# Designing a minibinder for an Asp23/Gls24 family protein

The target is an Asp23/Gls24 family protein from Actinophytocola.

Target sequence: MTAATDLVHDLLAALAGVPGLRPATPVATGRAPWGWNRDAMAIDLNPAVSRGADAGHTVVVRVVATQLPLPPLVRRAEQALSAVLATSELPVTRLRLEVTDLDGAAFA

Starting binder: MARAEINNERMLRRVAEVVRERAEAAGGRMSVAEQVALFLRLVERAFAGATERDAERPRGFRRLARRTARELPRRGRFPFQ

Predicted structure:
């Protein structure tokens, strides 16, 4: 319903289109059964602390790689996520993509 | 502006874990030299395709990986501190 909720949804959808990456979400369950999207926990929207020219949000997207090599995979993800941010109503001044782990599948 | 962040120590720790798992599966048949070679091969695979724009990061990462690989023969384990 909010611009932030729409942005998170759009970022998750774009990430789903990048083979070899998945959202870095906890495996643990039980906090919000039914309909709660655990993948949204991979994304933080941090409002700017300062009020000047840097008033927009910092978006952090955390991923686990399931394929190698990393550089072209990361470039594809940055491109897809940046495209989403370009049309966002929420002002975003910085995007960080964090590769937090490598899944064993990346080494198969 | 988008910026990817990869924690080199975490990634090297993960590669070392894979090498240990494979050495264990081999039942003692993988020598220290073979483990070092596997480690460096997997590091190179993980960062294949780095562009010239990324050159400083791959060089620093490769330097850290080579230093890390030298510790296995000397200490019997990879360092990750």
């Amino acid at each position: 319903m909010t611009a932030a909720t729409d942005l998170v949804h759009d970022l998750l959808a774009a990430l789903a289109g990048v083979p070899g990456l998945r959202p870095a979400t906890p495996v643990a369950t039980g906090r919000a059964p039914w309909g709660w999207n655990r993948d949204a926990m991979a994304i933080d929207l941090n409002p700017a602390v300062s009020r000047g020219a840097d008033a927009g949000h910092t978006v952090v997207v955390r991923v686990v790689a399931t394929q190698l090599p990393l550089p072209p995979l990361v470039r594809r993800a940055e491109q897809a996520l940046s495209a989403v941010l370009a049309t966002s109503e929420l002002p975003v001044t910085r995007l960080r993509l964090e590769v937090t782990d490598l899944d064993g599948a990346a080494f198969a | 502006m988008a910026r990817a962040e990869i924690n080199n120590e975490r990634m090297l720790r993960r590669v070392a874990e894979v090498v240990r798992e494979r050495a264990e599966a081999a039942g003692g048949r993988m020598s220290v030299a073979e483990q070092v070679a596997l480690f460096l091969r997997l590091v190179e695979r993980a960062f294949a395709g780095a562009t010239e724009r990324d050159a400083e990061r791959p060089r620093g990462f490769r330097r850290l990986a080579r230093r890390t690989a030298r510790e296995l023969p000397r200490r019997g384990r990879f360092p990750f501190q």

All structures and effects on binding are a prediction model's presumably reasonable guesses, not measurements.

## The binder's first helix and the loop after its second

Q: What do M11Y, in the binder's first helix, and A48I, in the loop, do together?

A: They bring a large predicted loss, so the starting design stays. Met11 originally rests against target Asp101 and Leu102, and Ala48 against target Pro69. The variant cannot be placed reliably on the target, and neither substitution can be blamed alone.

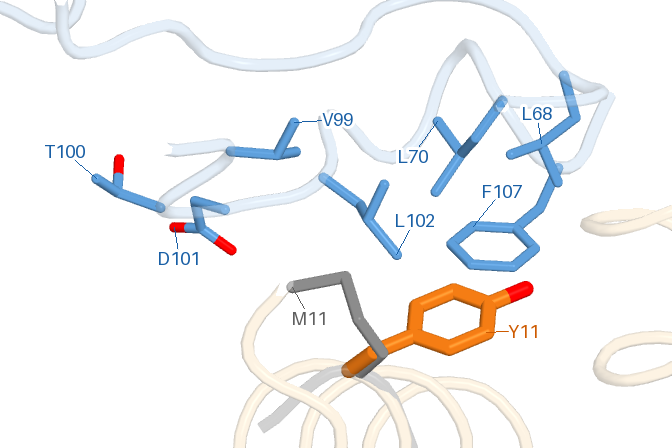
M11Y near target Val99, Asp101 and Leu102, with the old side chain gray, the new one orange and target residues blue. Here and below, any dashes link polar atoms that lie close in one sampled model; a bond that most other predictions lack is treated as absent in the text.

Q: How does the binder fare with R14Y in the first helix and G49W in the loop?

A: It is predicted to bind far worse, and both are dropped. Arg14 had hydrogen-bonded to the backbone of target Leu102, and the Gly49 backbone to target Arg75. No dependable model of the new complex emerges to show what either aromatic ring does.

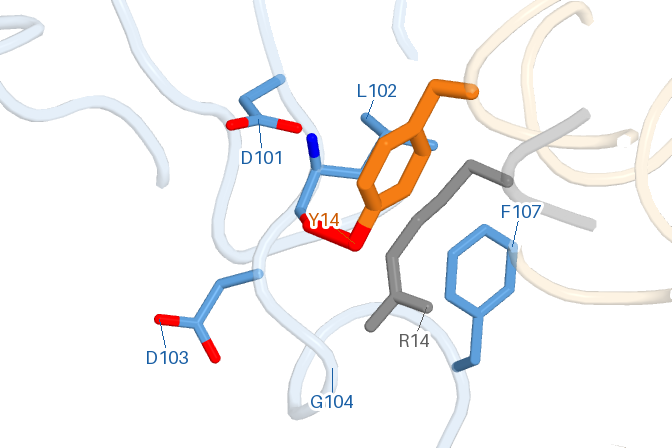
R14Y beside target Asp101, Leu102 and Phe107.

Q: What happens when A48E puts a negative charge in the loop?

A: Computed binding holds level, and alanine stays. Glutamate lies against target Pro69 as alanine does, and its charge finds no partner.

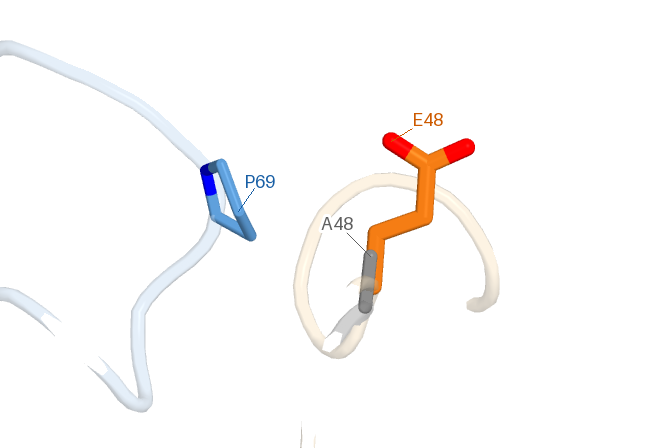
A48E beside target Pro69.

Q: What does R14V do in the first helix?

A: Computed binding goes down, so arginine remains. Valine touches target Asp101 and Leu102, but its side chain cannot hydrogen-bond to the Leu102 backbone. The binder's N-terminus also loses backbone bonds to target Leu95 and Leu97 and contact with Val74, so the cost may be spread out.

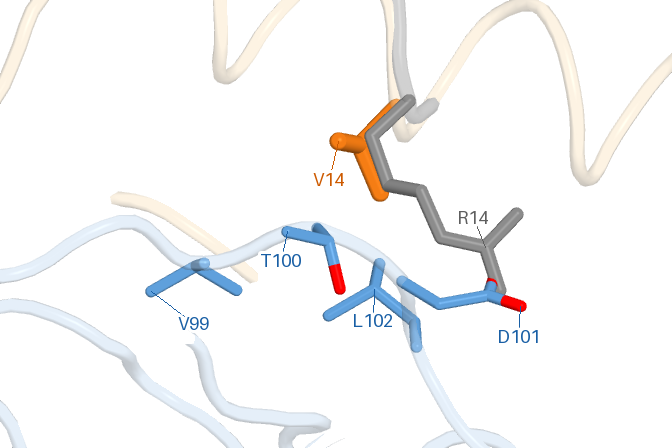
R14V near target Asp101 and Leu102, with the old binder laid onto the new pose.

Q: How does the loop substitution T51D compare?

A: There is no clear predicted change, and it is not kept. Both threonine and aspartate only graze target Arg75, and no salt bridge forms despite the opposite charges.

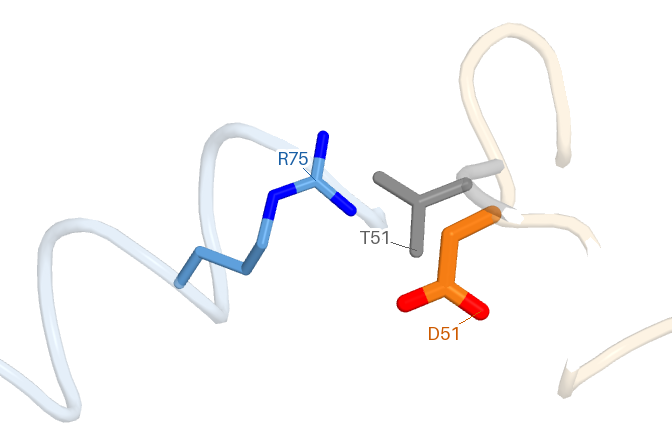
T51D near target Arg75.

Q: What follows from R14F in the first helix?

A: This design is predicted to bind worse and is set aside. Its position on the target is uncertain, but phenylalanine cannot supply arginine's hydrogen bond to target Leu102. Together with the valine and tyrosine designs, this suggests that position 14 benefits from a long, positively charged hydrogen-bond donor.

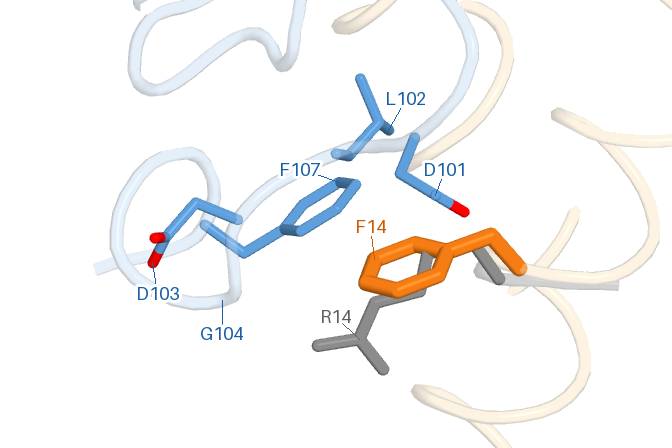
R14F beside target Asp101, Leu102 and Phe107.

Q: What is the effect of G49E in the loop?

A: It gives a predicted loss, so glycine stays. Glutamate touches target Pro71 and forms a salt bridge with Arg75, while binder Arg45 gains a bond to the backbone of target Phe107. However, glycine's backbone hydrogen bond to Arg75 disappears. The loop may need glycine's flexibility, which would also fit the design containing G49W.

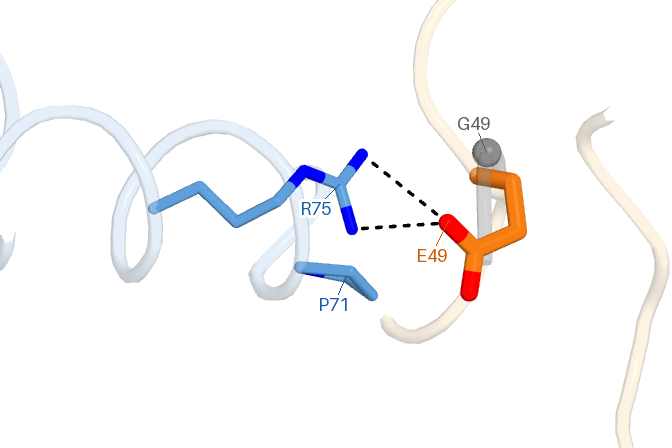
G49E beside target Pro71 and Arg75.

## Around target Pro69, Pro71 and Phe107

Q: What does P58Y do in the binder's third helix?

A: Computed binding goes up, making this the best design so far. Proline has no consistent contact, whereas tyrosine lies against target Pro71, a pairing that suits aromatic rings. Removing proline may also steady the helix. Binder Arg57 gains a salt bridge with target Glu78, Asn7 a backbone bond with target Val99, and Arg10 contact with target Asp101, although Ala4 leaves target Val74.

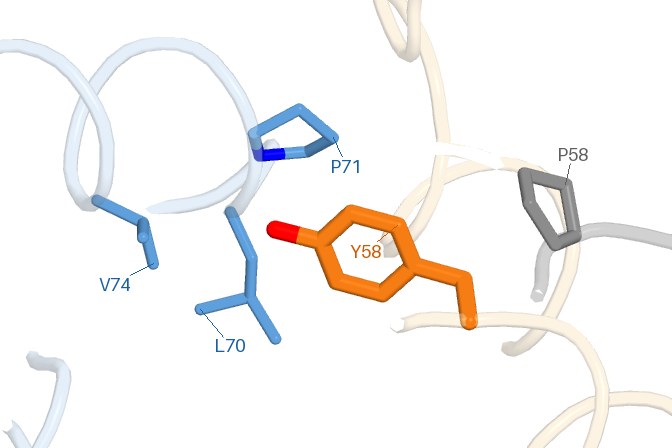
P58Y beside target Leu70, Pro71 and Val74.

Q: With Tyr58 in place, what comes of V18F in the first helix?

A: Predicted binding is much the same, and valine is retained. Either side chain meets target Phe107, while binder Arg22 loses its bond to that residue's backbone. Valine appears to be large enough.

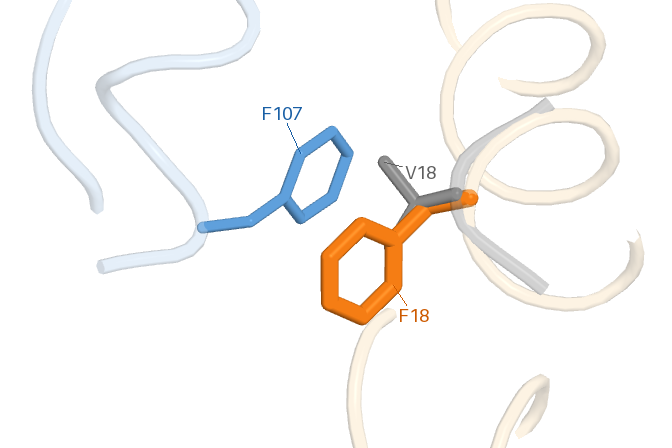
V18F beside target Phe107.

Q: What happens when A48K puts a positive charge in the loop?

A: Computed binding hardly moves, so alanine stays. Lysine keeps the contact with target Pro69, while binder Arg14 loses touch with target Phe107. Neither sign of charge seems to matter at position 48.

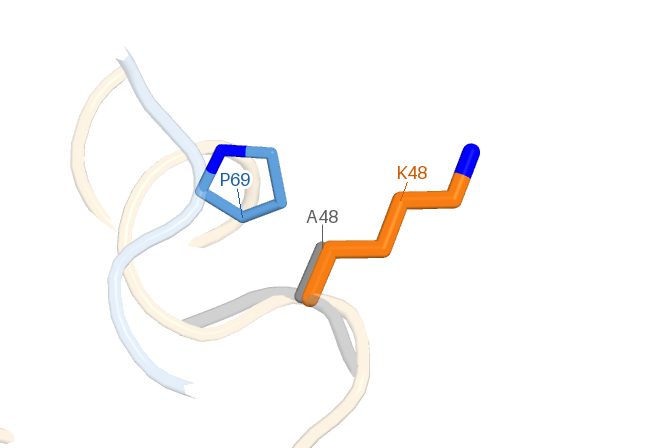
A48K beside target Pro69.

Q: How does F47V, in the second helix, fare?

A: It is predicted to bind better and joins Tyr58 in the best design so far. Phenylalanine only brushes target Pro69 and Pro71, and valine only Pro71, so direct contacts explain little. Binder Arg57 now reaches target Val74, suggesting that the smaller residue lets the helices settle differently.

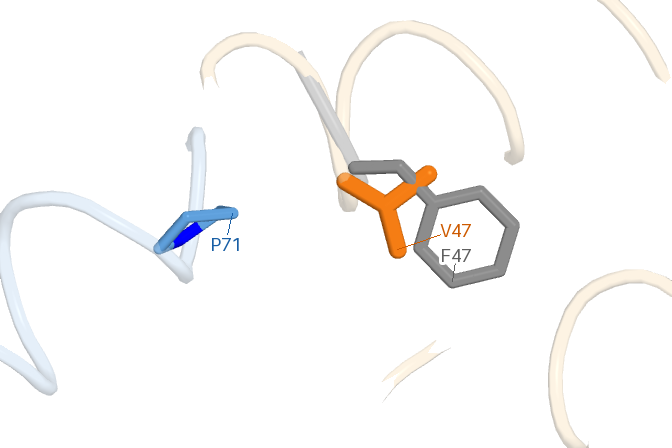
F47V near target Pro71.

## Along the target's strand and neighboring leucines

Q: What does N7E do in the first helix?

A: It leaves predicted binding about level and is not adopted. Like asparagine, glutamate pairs its backbone with target Val99 and touches Thr100. Its charge sits near the similarly charged target Glu98 without evident cost.

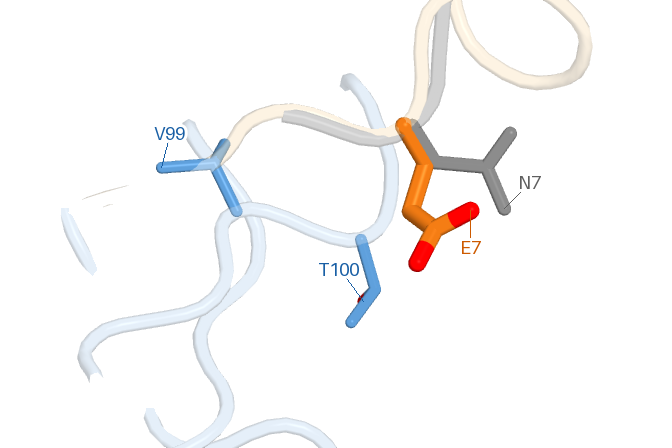
N7E beside target Val99 and Thr100.

Q: What is the effect of A46F in the second helix?

A: Neither a gain nor a loss is predicted, and alanine remains. Both residues touch target Leu68 and share a backbone hydrogen bond with Leu70. The ring adds nonpolar contact with target Leu70 and Leu102, while binder Ala4 leaves target Glu78. Broader contact need not improve a design.

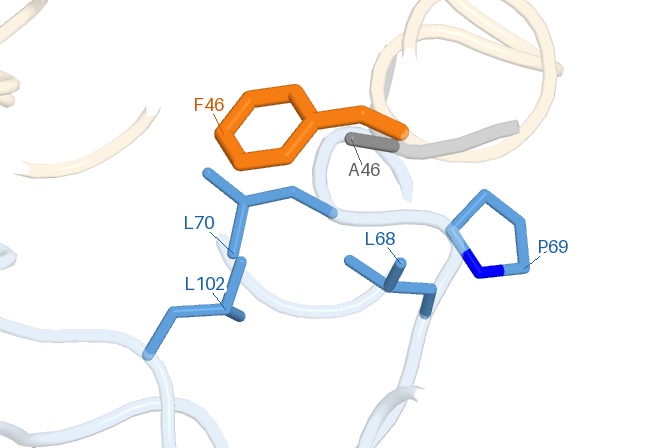
A46F among target Leu68, Pro69, Leu70 and Leu102.

Q: What do R3Y, in the first helix, and V47F, in the second, do together?

A: Computed binding goes down, and neither is kept. Tyr3 preserves the backbone bonds to target Leu95 and Leu97. Phe47 meets target Leu70, but binder Arg57 loses target Val74. Undoing F47V plausibly accounts for the decline, given its earlier effect alone, while the role of R3Y is unresolved.

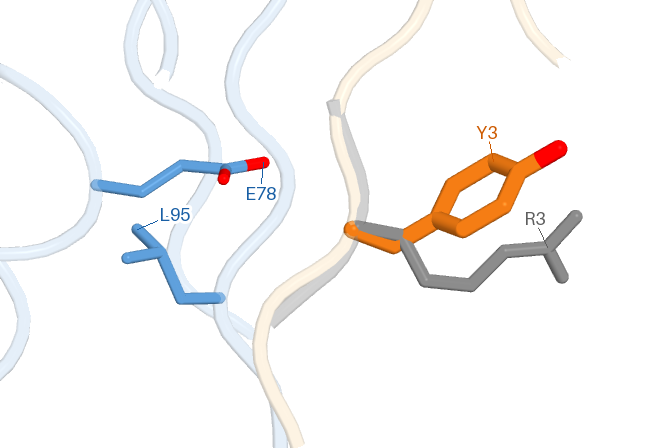
R3Y near target Glu78 and Leu95.

Q: How does the binder fare with I6R in the first helix and P73A in the third?

A: The pair gives a predicted gain, and both enter the best design so far. Ile6 had touched target Val99, whereas Arg6 has no lasting target contact, nor does either residue at position 73. Binder Arg10 and Arg57 gain hydrogen bonds to the backbones of target Thr100 and Leu97, respectively, as the N-terminus releases target Leu95. The benefit seems indirect and cannot be assigned to either substitution.

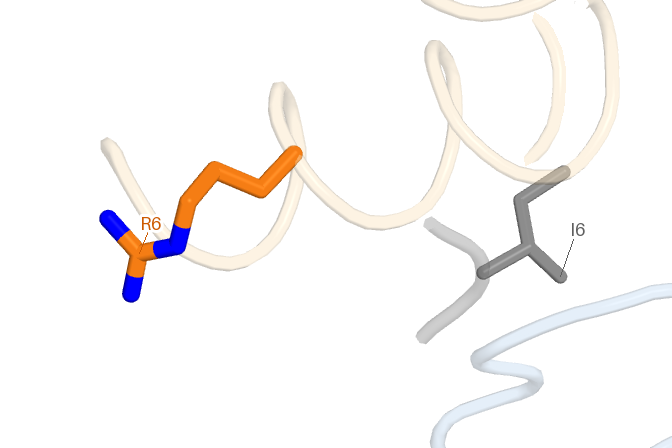
I6R, with the old binder laid onto the new pose and no target residue near enough to draw.

## Beside target Leu68 and Pro69

Q: What follows from R45A in the second helix?

A: The design is predicted to bind about as well, and arginine stays. Arg45 rests on target Leu68 and hydrogen-bonds to the Ala106 backbone, while alanine merely skims target Leu68 and Pro69. The arginine contacts thus appear dispensable.

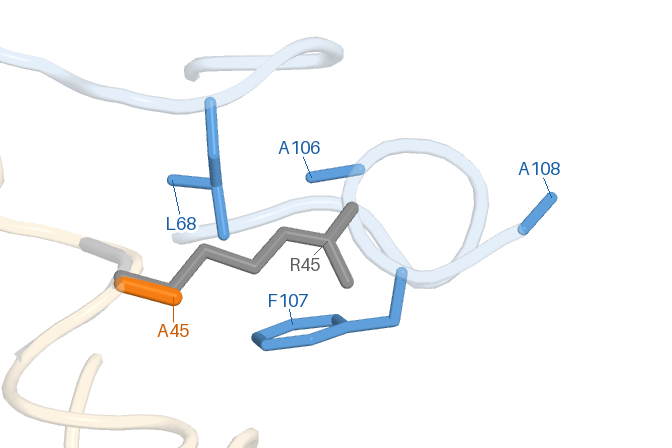
R45A near target Leu68, Ala106 and Phe107.

Q: What about reversing that charge with R45E?

A: Computed binding is again steady, and the substitution is not kept. Glutamate gives up arginine's contacts and only grazes target Pro69. Elsewhere, binder Tyr58 gains contact with target Leu70, and Arg10 loses target Asp101.

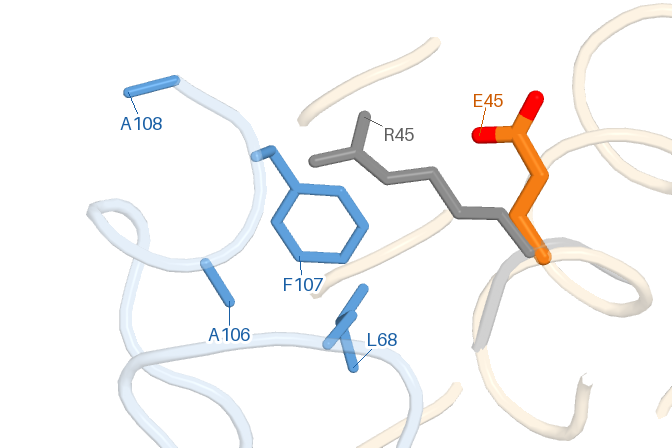
R45E near target Leu68, Ala106 and Phe107.

Q: What does A48W do in the loop?

A: It makes little predicted difference, so alanine stays. Tryptophan sits against target Pro69, as alanine, glutamate and lysine do. Much of the side chain probably points into solvent.

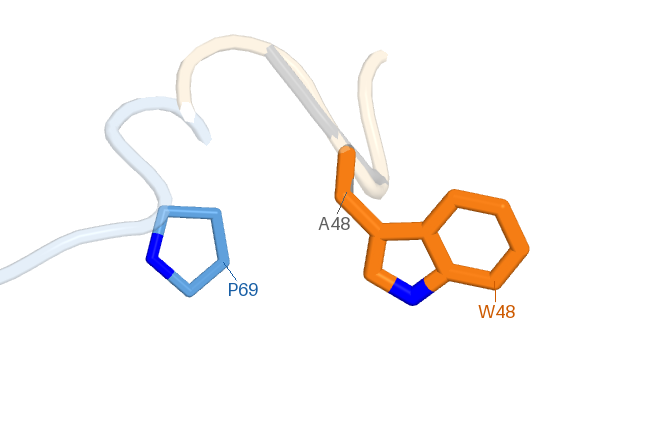
A48W beside target Pro69.

## The whole interface

The best design overall carries I6R, F47V, P58Y and P73A. It is predicted to bind far better than the start, with a confidently modelled interface.

Final sequence: MARAERNNERMLRRVAEVVRERAEAAGGRMSVAEQVALFLRLVERAVAGATERDAERYRGFRRLARRTARELARRGRFPFQ

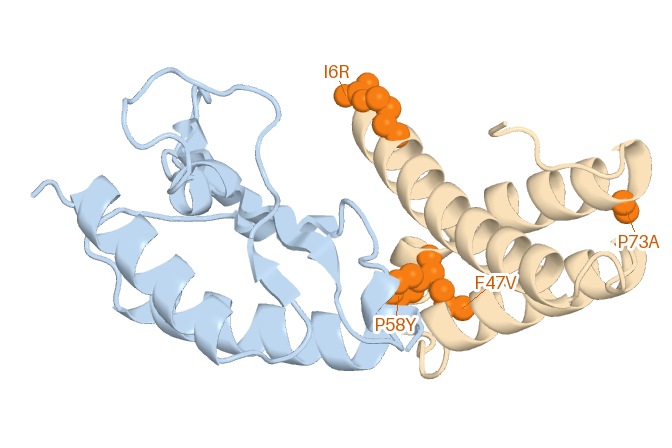
The final complex, with the target pale blue, the binder pale orange and side chains that differ from the start as orange spheres.

The predictions favor a binder that covers the target's nonpolar patches and reaches nearby acids and backbone with arginines. In the first helix, Met11 lies against target Val99 and Leu102, Arg10 bonds to target Thr100, and Arg14 pairs with target Asp101. The binder's nonpolar Val15, Val18 and Leu42 surround target Phe107.

Along the target's Leu70 to Glu78 helix, the predictions favor tyrosine at binder position 58 against Pro71, with valine over phenylalanine at 47. Binder Ala46 and Gly49 supply backbone hydrogen bonds, while Asp54 and Arg57 form salt bridges with target Arg75 and Glu78, respectively. Arg6 and Ala73 are supported only as a pair.

Binder positions 45 and 48 tolerate varied sizes and charges, and extra bulk at 18 or 46 brings no computed benefit. The predictions argue against replacing Arg14 with a nonpolar or aromatic residue, restoring Phe47, or giving up Gly49, even for a new salt bridge.